Engineer: The target is the SMI1/KNR4 family protein from Chryseobacterium sp. KBW03.

Target sequence: MGVQPDMIKAKEKELSIQLTDELSIFFQNISKLILEGVEINFTELADETIQKKQYLTLGEFWLYGDGDQLLYNLENHHIYIFAHENQPPKAIKVANSFTDFIEKKLVTYLKEYE

Starting minibinder: MKLKTTPLLSEEEAEKKIKELEERGAVVVPASKDDGTRYVLAFVDLTIYLIAVESEDDSGPYAVEVKDGELIVRRR

Here is the predicted structure of the unmutated complex.
């Protein structure tokens, strides 16, 4: 079983955020997901400000080589990676939604490299 | 997104389930677990299915660990 609802509420209070239904439902079913090249972990959730925009750090992203932070924009619900080696460091969009990130990007990667 | 695990299925039962899921547009990826259980991962309709299959063959490039809401899939 995934994360209990009261644990989700506690995390939201800790970070002073409100998870979208999409993420809340996901973590209630899956507390930690590692799919080759990507890690998403409830216990590692953290808020992050990059270029004056607020993101939720979901975990790590390795599909393009070096590990980058995987980010969720709570305002537009897009998925980004934090390209920390850029000058200035910046968030780069990699998917239009969390569901599309999983179903279209990650699953396609798994299928291509099987 | 949900995670659904089947009970251990015969190869015939598993083929039937996989065909049903593929007809719904599922992307299907073969896997296995450390204990030799064959798994098939299927992704469709905001659901990850983990289909356990009774099989002599541990086929697939991906190793799967699943425990207490954690799903770990890594290339062997």
């Amino acid at each position: 079983m995934g994360v209990q609802p009261d644990m989700i509420k506690a995390k939201e209070k800790e970070l002073s955020i409100q998870l979208t239904d999409e993420l809340s439902i996901f973590f209630q079913n899956i507390s930690k997901l590692i799919l080759e090249g990507v890690e998403i972990n409830f216990t590692e959730l953290a808020d992050e400000t990059i270029q004056k925009k607020q993101y939720l750090t979901l975990g790590e992203f390795w599909l393009y080589g070096d590990g980058d932070q995987l980010l969720y924009n709570l305002e537009n619900h897009h998925i980004y990676i934090f390209a920390h080696e850029n000058q200035p460091p910046k968030a780069i969009k990699v998917a239009n939604s969390f569901t599309d990130f999983i179903e279209k990007k990650l699953v396609t990667y798994l299928k291509e490299y099987e | 997104m949900k995670l659904k695990t089947t009970p251990l299925l015969s190869e015939e039962e598993a083929e039937k389930k996989i065909k049903e899921l593929e007809e719904r547009g599922a992307v299907v990826v073969p896997a296995s677990k450390d204990d030799g259980t064959r798994y098939v991962l299927a992704f469709v309709d905001l659901t990850i299915y983990l289909i356990a299959v009774e099989s002599e063959d541990d086929s697939g490039p991906y190793a799967v660990e699943v425990k207490d809401g954690e799903l770990i899939v890594r290339r062997r």

Analyst: All structures and binding outcomes here are computational estimates, and none has been measured.

Engineer: What does L46G do in the binder?

Analyst: It is expected to enhance affinity, so this candidate becomes the reference. The loop leucine lies against target T99, and its backbone hydrogen-bonds to target E103. Glycine gives up T99 but keeps the bond. Elsewhere, binder L3 gains a backbone hydrogen bond to target N29, binder V29 and F43 reach target K111 and I102, and binder Y62 leaves target E114. A smaller, more flexible residue may let the binder settle better.

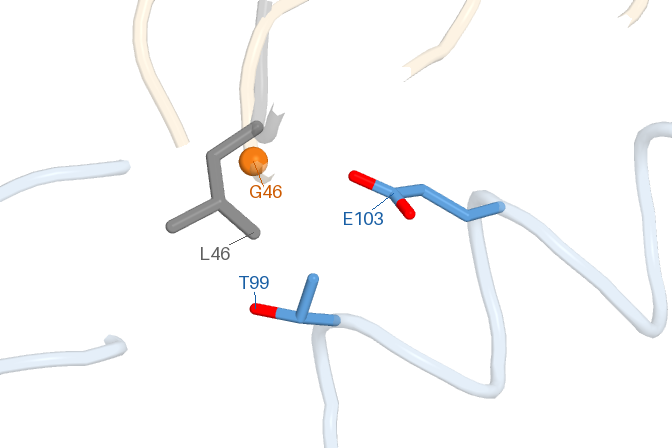
L46G near target T99 and E103, with the old side chain gray, the new one orange and target residues blue. In every panel, a dashed line is a polar contact in that particular model; the text follows the consensus of the predictions, so the two can differ.

Engineer: What about D68F, L71Y and I72W together?

Analyst: Affinity is expected to fall sharply, and no reliable binding arrangement emerges. In the reference, loop residue D68 only grazes target M1 and S31. L71, in the binder's last strand, pairs its backbone with target K32 and I34 and touches L33, while I72 rests on target I34. Bulky aromatics may disrupt this pairing, but no single edit can be blamed.

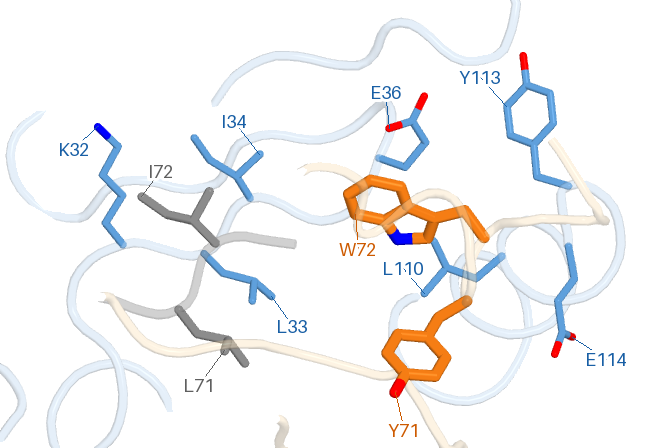
L71Y and I72W overlaid on the reference pose, near target K32, L33 and I34.

Engineer: And R75V, farther along that strand?

Analyst: That is expected to reduce affinity. Arginine lies against target Y113 and hydrogen-bonds to its backbone, while its own backbone bonds to target E36. Valine merely touches E36, and is probably too short to reach Y113.

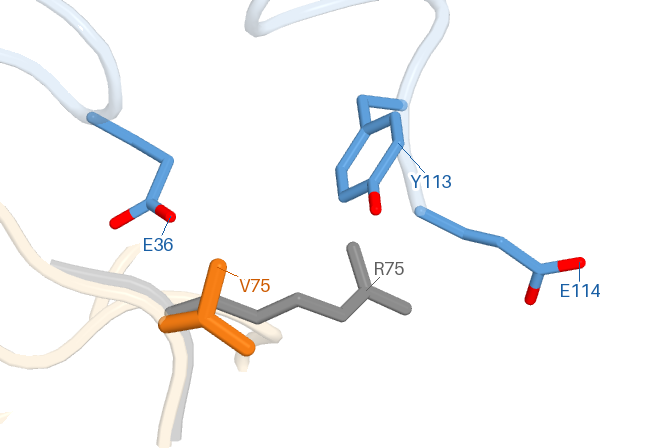
R75V beside target E36, Y113 and E114.

Engineer: How does E70N with L71M fare?

Analyst: Lower affinity is expected. N70 still touches target K32 and adds a hydrogen bond to S31. M71 keeps the strand pairing and extends from target L33 to I30, and binder G69 gains a backbone bond to target K32. These gains don't explain the decline, though losing glutamate's negative charge beside a lysine might contribute.

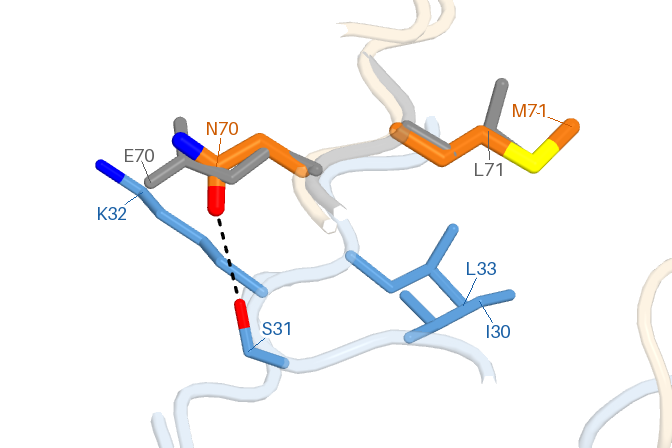
E70N and L71M with target I30, S31, K32 and L33.

Engineer: What happens with M1L at the binder's N-terminus?

Analyst: The expected effect is reduced affinity. Methionine nestles against F26, I102 and E103 on the target's helices, with a backbone hydrogen bond to target N29. Leucine keeps those side-chain contacts and adds target T99, but loses the bond. The unbranched, flexible methionine may fit this patch more easily.

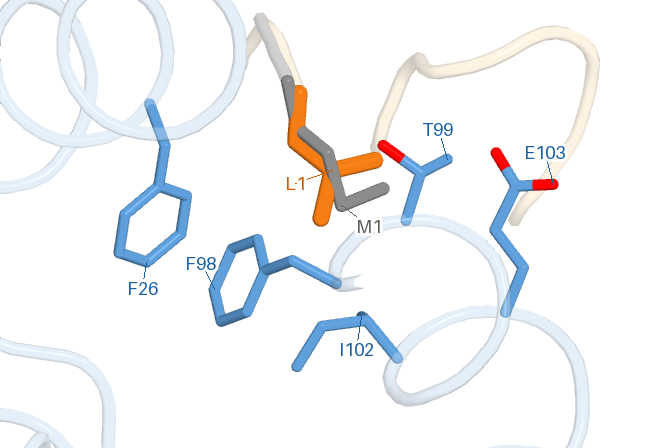
M1L among target F26, T99, I102 and E103.

Engineer: Suppose the only edit is L71V.

Analyst: Affinity is expected to drop. Valine preserves the backbone bonds to target K32 and I34, still touches L33, and also meets I30. No lost contact accounts for the result, although a shorter side chain may fill the space less well.

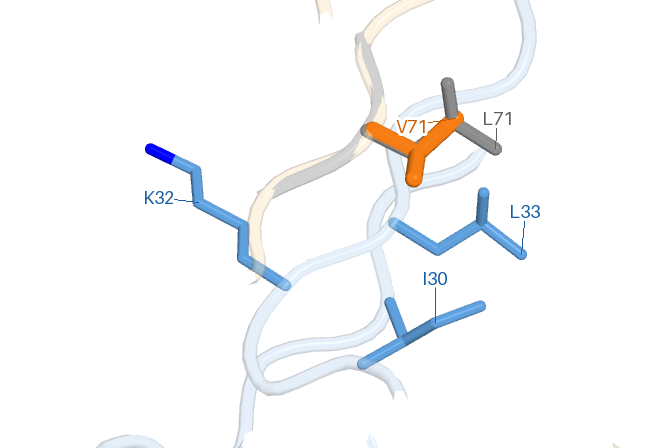
L71V next to target I30, K32 and L33.

Engineer: What comes of combining E70M and R75Q?

Analyst: The pair is expected to reduce affinity. M70 lies against target K32 as glutamate does, but without the complementary charge. Q75 retains the backbone bond to target E36 and loses all contact with Y113. Either edit could be responsible.

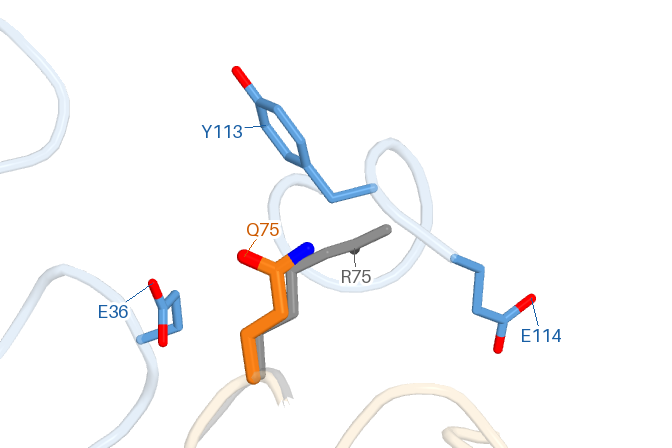
R75Q near target E36, Y113 and E114.

Engineer: How about L71F?

Analyst: This candidate is expected to bind more weakly. Phenylalanine keeps the pairing and the contact with target L33, and adds I30. Binder Y62 regains target E114 and binder G69 bonds to target K32, but binder F43 loses target I102. With valine also falling short, leucine's particular shape seems to matter more than reaching I30.

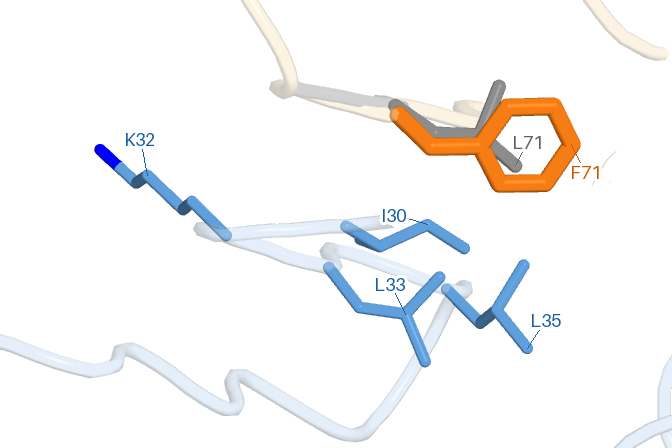
L71F alongside target I30, K32, L33 and L35.

Engineer: What if K2E, F43Y and V73R go in together?

Analyst: A large loss of affinity is expected, with no dependable model of the complex. In the reference, binder K2 touches target N29, F43 sits against target I102 and V107, and V73 contacts target L35 while pairing with I34 and E36. A hydroxyl or a charge among those nonpolar side chains could be costly, but the edits' effects can't be separated.

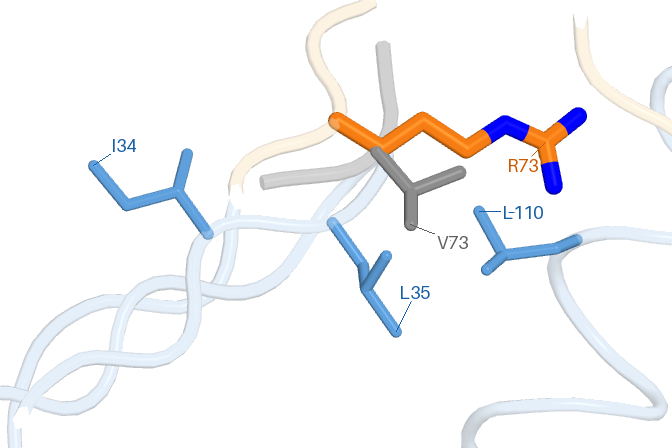
V73R with target I34, L35 and L110.

Engineer: What does R74F do?

Analyst: It is expected to reduce affinity. Arginine, in the pairing strand, lies across target I34, whereas phenylalanine loses that contact and only brushes target E36. The flexible arginine chain seems to cover the isoleucine better than a rigid ring.

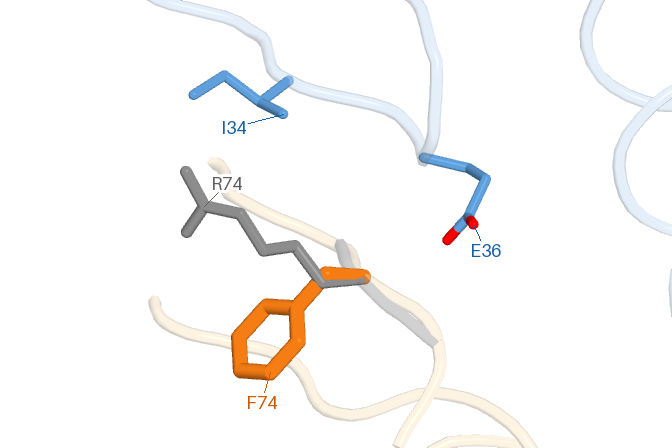
R74F near target I34 and E36.

Engineer: And G69D with I72E?

Analyst: Weaker binding is expected. The loop glycine makes backbone bonds with target M1 and S31. Aspartate bonds to S31 and touches target M1 and G2, but loses the backbone bond to M1. E72 still meets target I34, now putting a charge by a nonpolar neighbor, and binder L3 loses its bond to target N29. Either edit might be at fault.

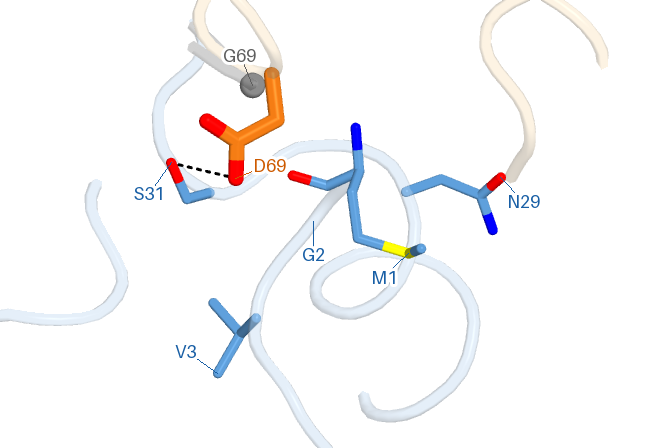
G69D near target M1, G2 and S31.

Engineer: How does R75I compare with the reference?

Analyst: Its expected affinity is lower. Isoleucine touches target E36 and Y113 but lacks arginine's hydrogen bonds to them. Valine and glutamine at this position also come in declining candidates, which suggests that arginine's length and polar tip are useful together.

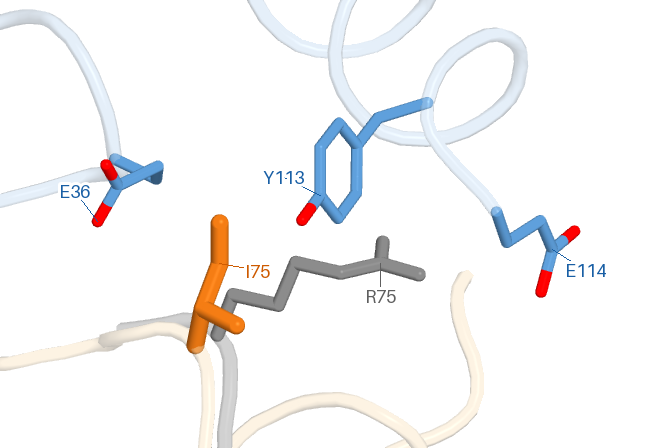
R75I beside target E36, Y113 and E114.

Engineer: What about V28T with P61R?

Analyst: Together they are expected to enhance affinity, and the candidate becomes the reference. T28, in the binder's second strand, keeps valine's backbone bond to target K111. R61, in a loop, touches target E114 as proline does. The unchanged contacts don't explain the gain. Arginine's charge may suit the glutamate, but neither edit can claim the credit alone.

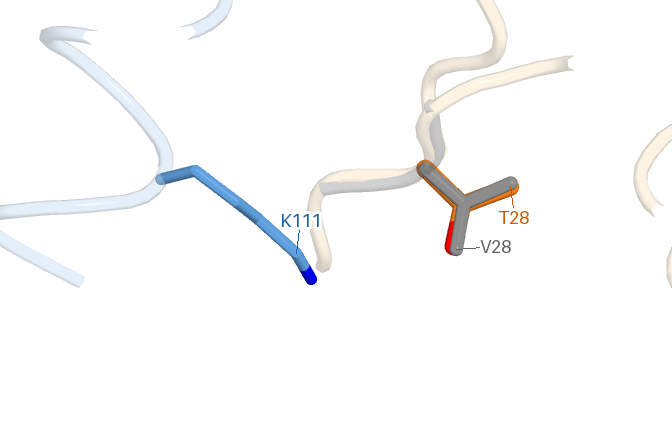
V28T next to target K111.

Engineer: What follows from K2R, T28V and G46R?

Analyst: This combination is expected to reduce affinity. R2 still touches target N29, and V28 keeps the backbone bond to target K111. R46 keeps its bond to target E103 and adds contact with T99. However, binder M1 loses target F26 and T99, and binder D45 loses its backbone bond to target E103. A large side chain at 46 may crowd its neighbors, echoing the starting leucine, though the other edits could contribute.

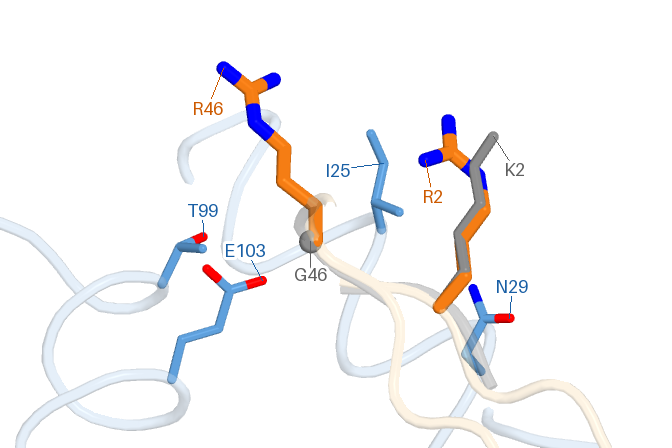
G46R and K2R with target I25, N29, T99 and E103.

Engineer: And L3S, D45R and R75W as a set?

Analyst: They are expected to reduce affinity greatly, and the binder's placement becomes uncertain. In the reference, L3 touches target I30 and bonds to N29, D45 bonds through its backbone to target E103, and R75 bonds to target E36 and Y113. The edits shrink a nonpolar side chain, reverse a charge and introduce a bulky ring, and any of these might unsettle the interface.

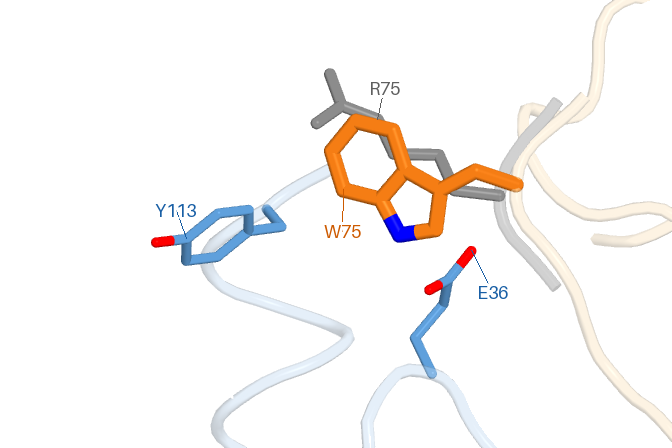
R75W near target E36 and Y113.

Engineer: How do V29L, P30N and D68G fare?

Analyst: Enhanced affinity is expected, making this the new reference. In the binder's second strand, V29 touches only target K111, while leucine also reaches V107 and L110 on that helix. P30 simply rests against target E114, whereas asparagine hydrogen-bonds to it through both backbone and side chain. G68 stays marginal to target M1 and S31, like aspartate. Binder F43 also gains target L35, and binder G69 a backbone bond to target K32. Fuller packing and new bonds plausibly help, though each edit's share is unknown.

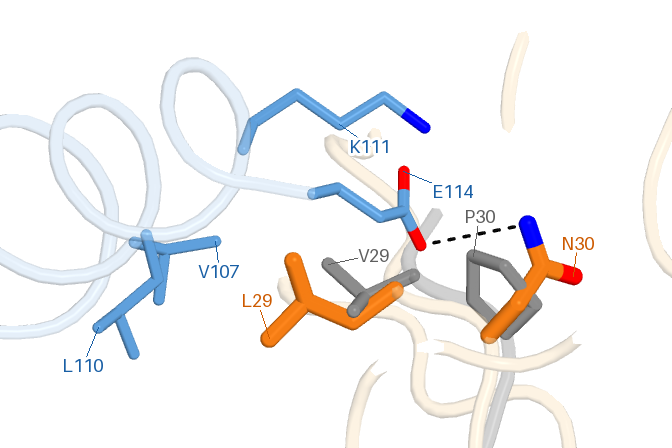
V29L and P30N with target V107, L110, K111 and E114.

Engineer: What does M1N do in the binder?

Analyst: It is expected to lower affinity. Methionine spans target F26, T99, I102 and E103, but asparagine retains only F26. Binder R75 also loses its bond to the backbone of target Y113. Taken with M1L, this suggests the patch prefers a long, flexible, nonpolar side chain.

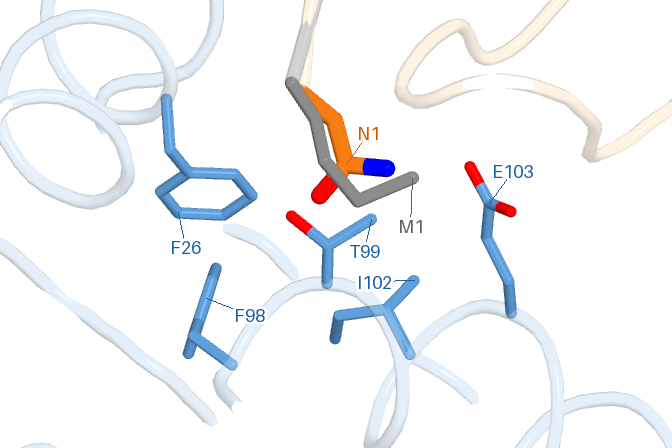
M1N among target F26, T99, I102 and E103.

Engineer: And R61Y?

Analyst: Affinity is expected to stay about the same, so the reference stands. Tyrosine touches target E114 just as arginine does, so a positive charge here appears dispensable. Binder L3 and R75 lose their bonds to target N29 and Y113, which cautions against treating either bond as decisive.

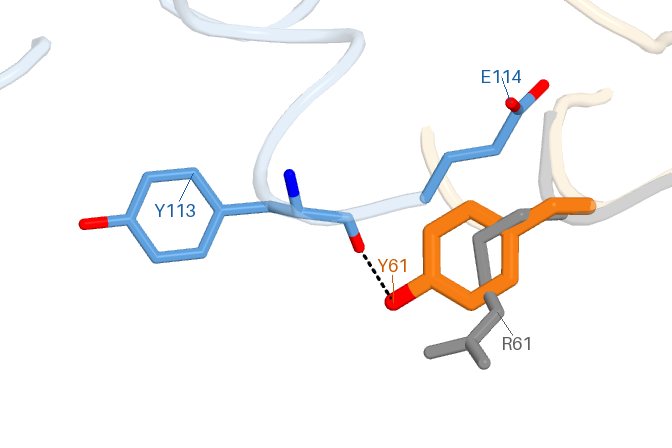
R61Y beside target Y113 and E114.

Engineer: What happens with L29Q?

Analyst: A steep drop in affinity is expected. Glutamine touches target L110 and hydrogen-bonds to its backbone, but gives up V107 and K111. Binder N30 loses its bonds to target E114, and binder Y62 no longer lies against target L110, although binder M1 gains a bond to target N29. Since this is a lone edit, it suggests that nonpolar packing at 29 supports the neighboring contacts too.

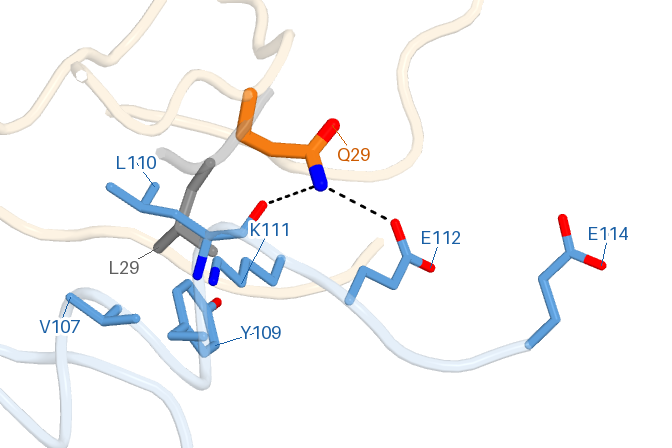
L29Q near target V107, L110, K111 and E114.

Engineer: Which design is best overall?

Analyst: The one carrying V28T, V29L, P30N, L46G, P61R and D68G. Its modelled interface is confident, and it is expected to bind far more strongly than the starting design.

Final sequence: MKLKTTPLLSEEEAEKKIKELEERGAVTLNASKDDGTRYVLAFVDGTIYLIAVESEDDSGRYAVEVKGGELIVRRR

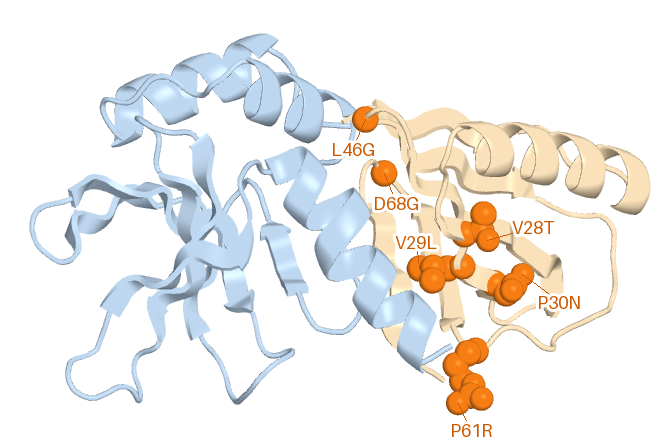
The final complex, with the target pale blue, the binder pale orange and side chains that differ from the start as orange spheres.

Engineer: So what does this target want from a binder?

Analyst: The predictions favor a binder strand that pairs with the target's, with binder G69, L71 and V73 making backbone bonds along target S31 to E36. Leucine suits 71 better than valine or phenylalanine. Arginine is preferred at 74, over target I34, and at 75, reaching target Y113.

On the target's helices, they favor nonpolar side chains: binder M1 against target F26 and I102, binder F43 against target I102 and V107, and especially binder L29 against target V107, L110 and K111. Glycine suits binder 46, beside target E103. Near target E114, binder N30 supplies hydrogen bonds, though its separate benefit is unknown, and 61 accepts arginine or tyrosine.

They disfavor glutamine at binder 29, asparagine or leucine at 1, and shorter side chains at 75. Combinations that put aromatic bulk or new charges into the pairing strand also fare poorly, even where the individual cause is unclear.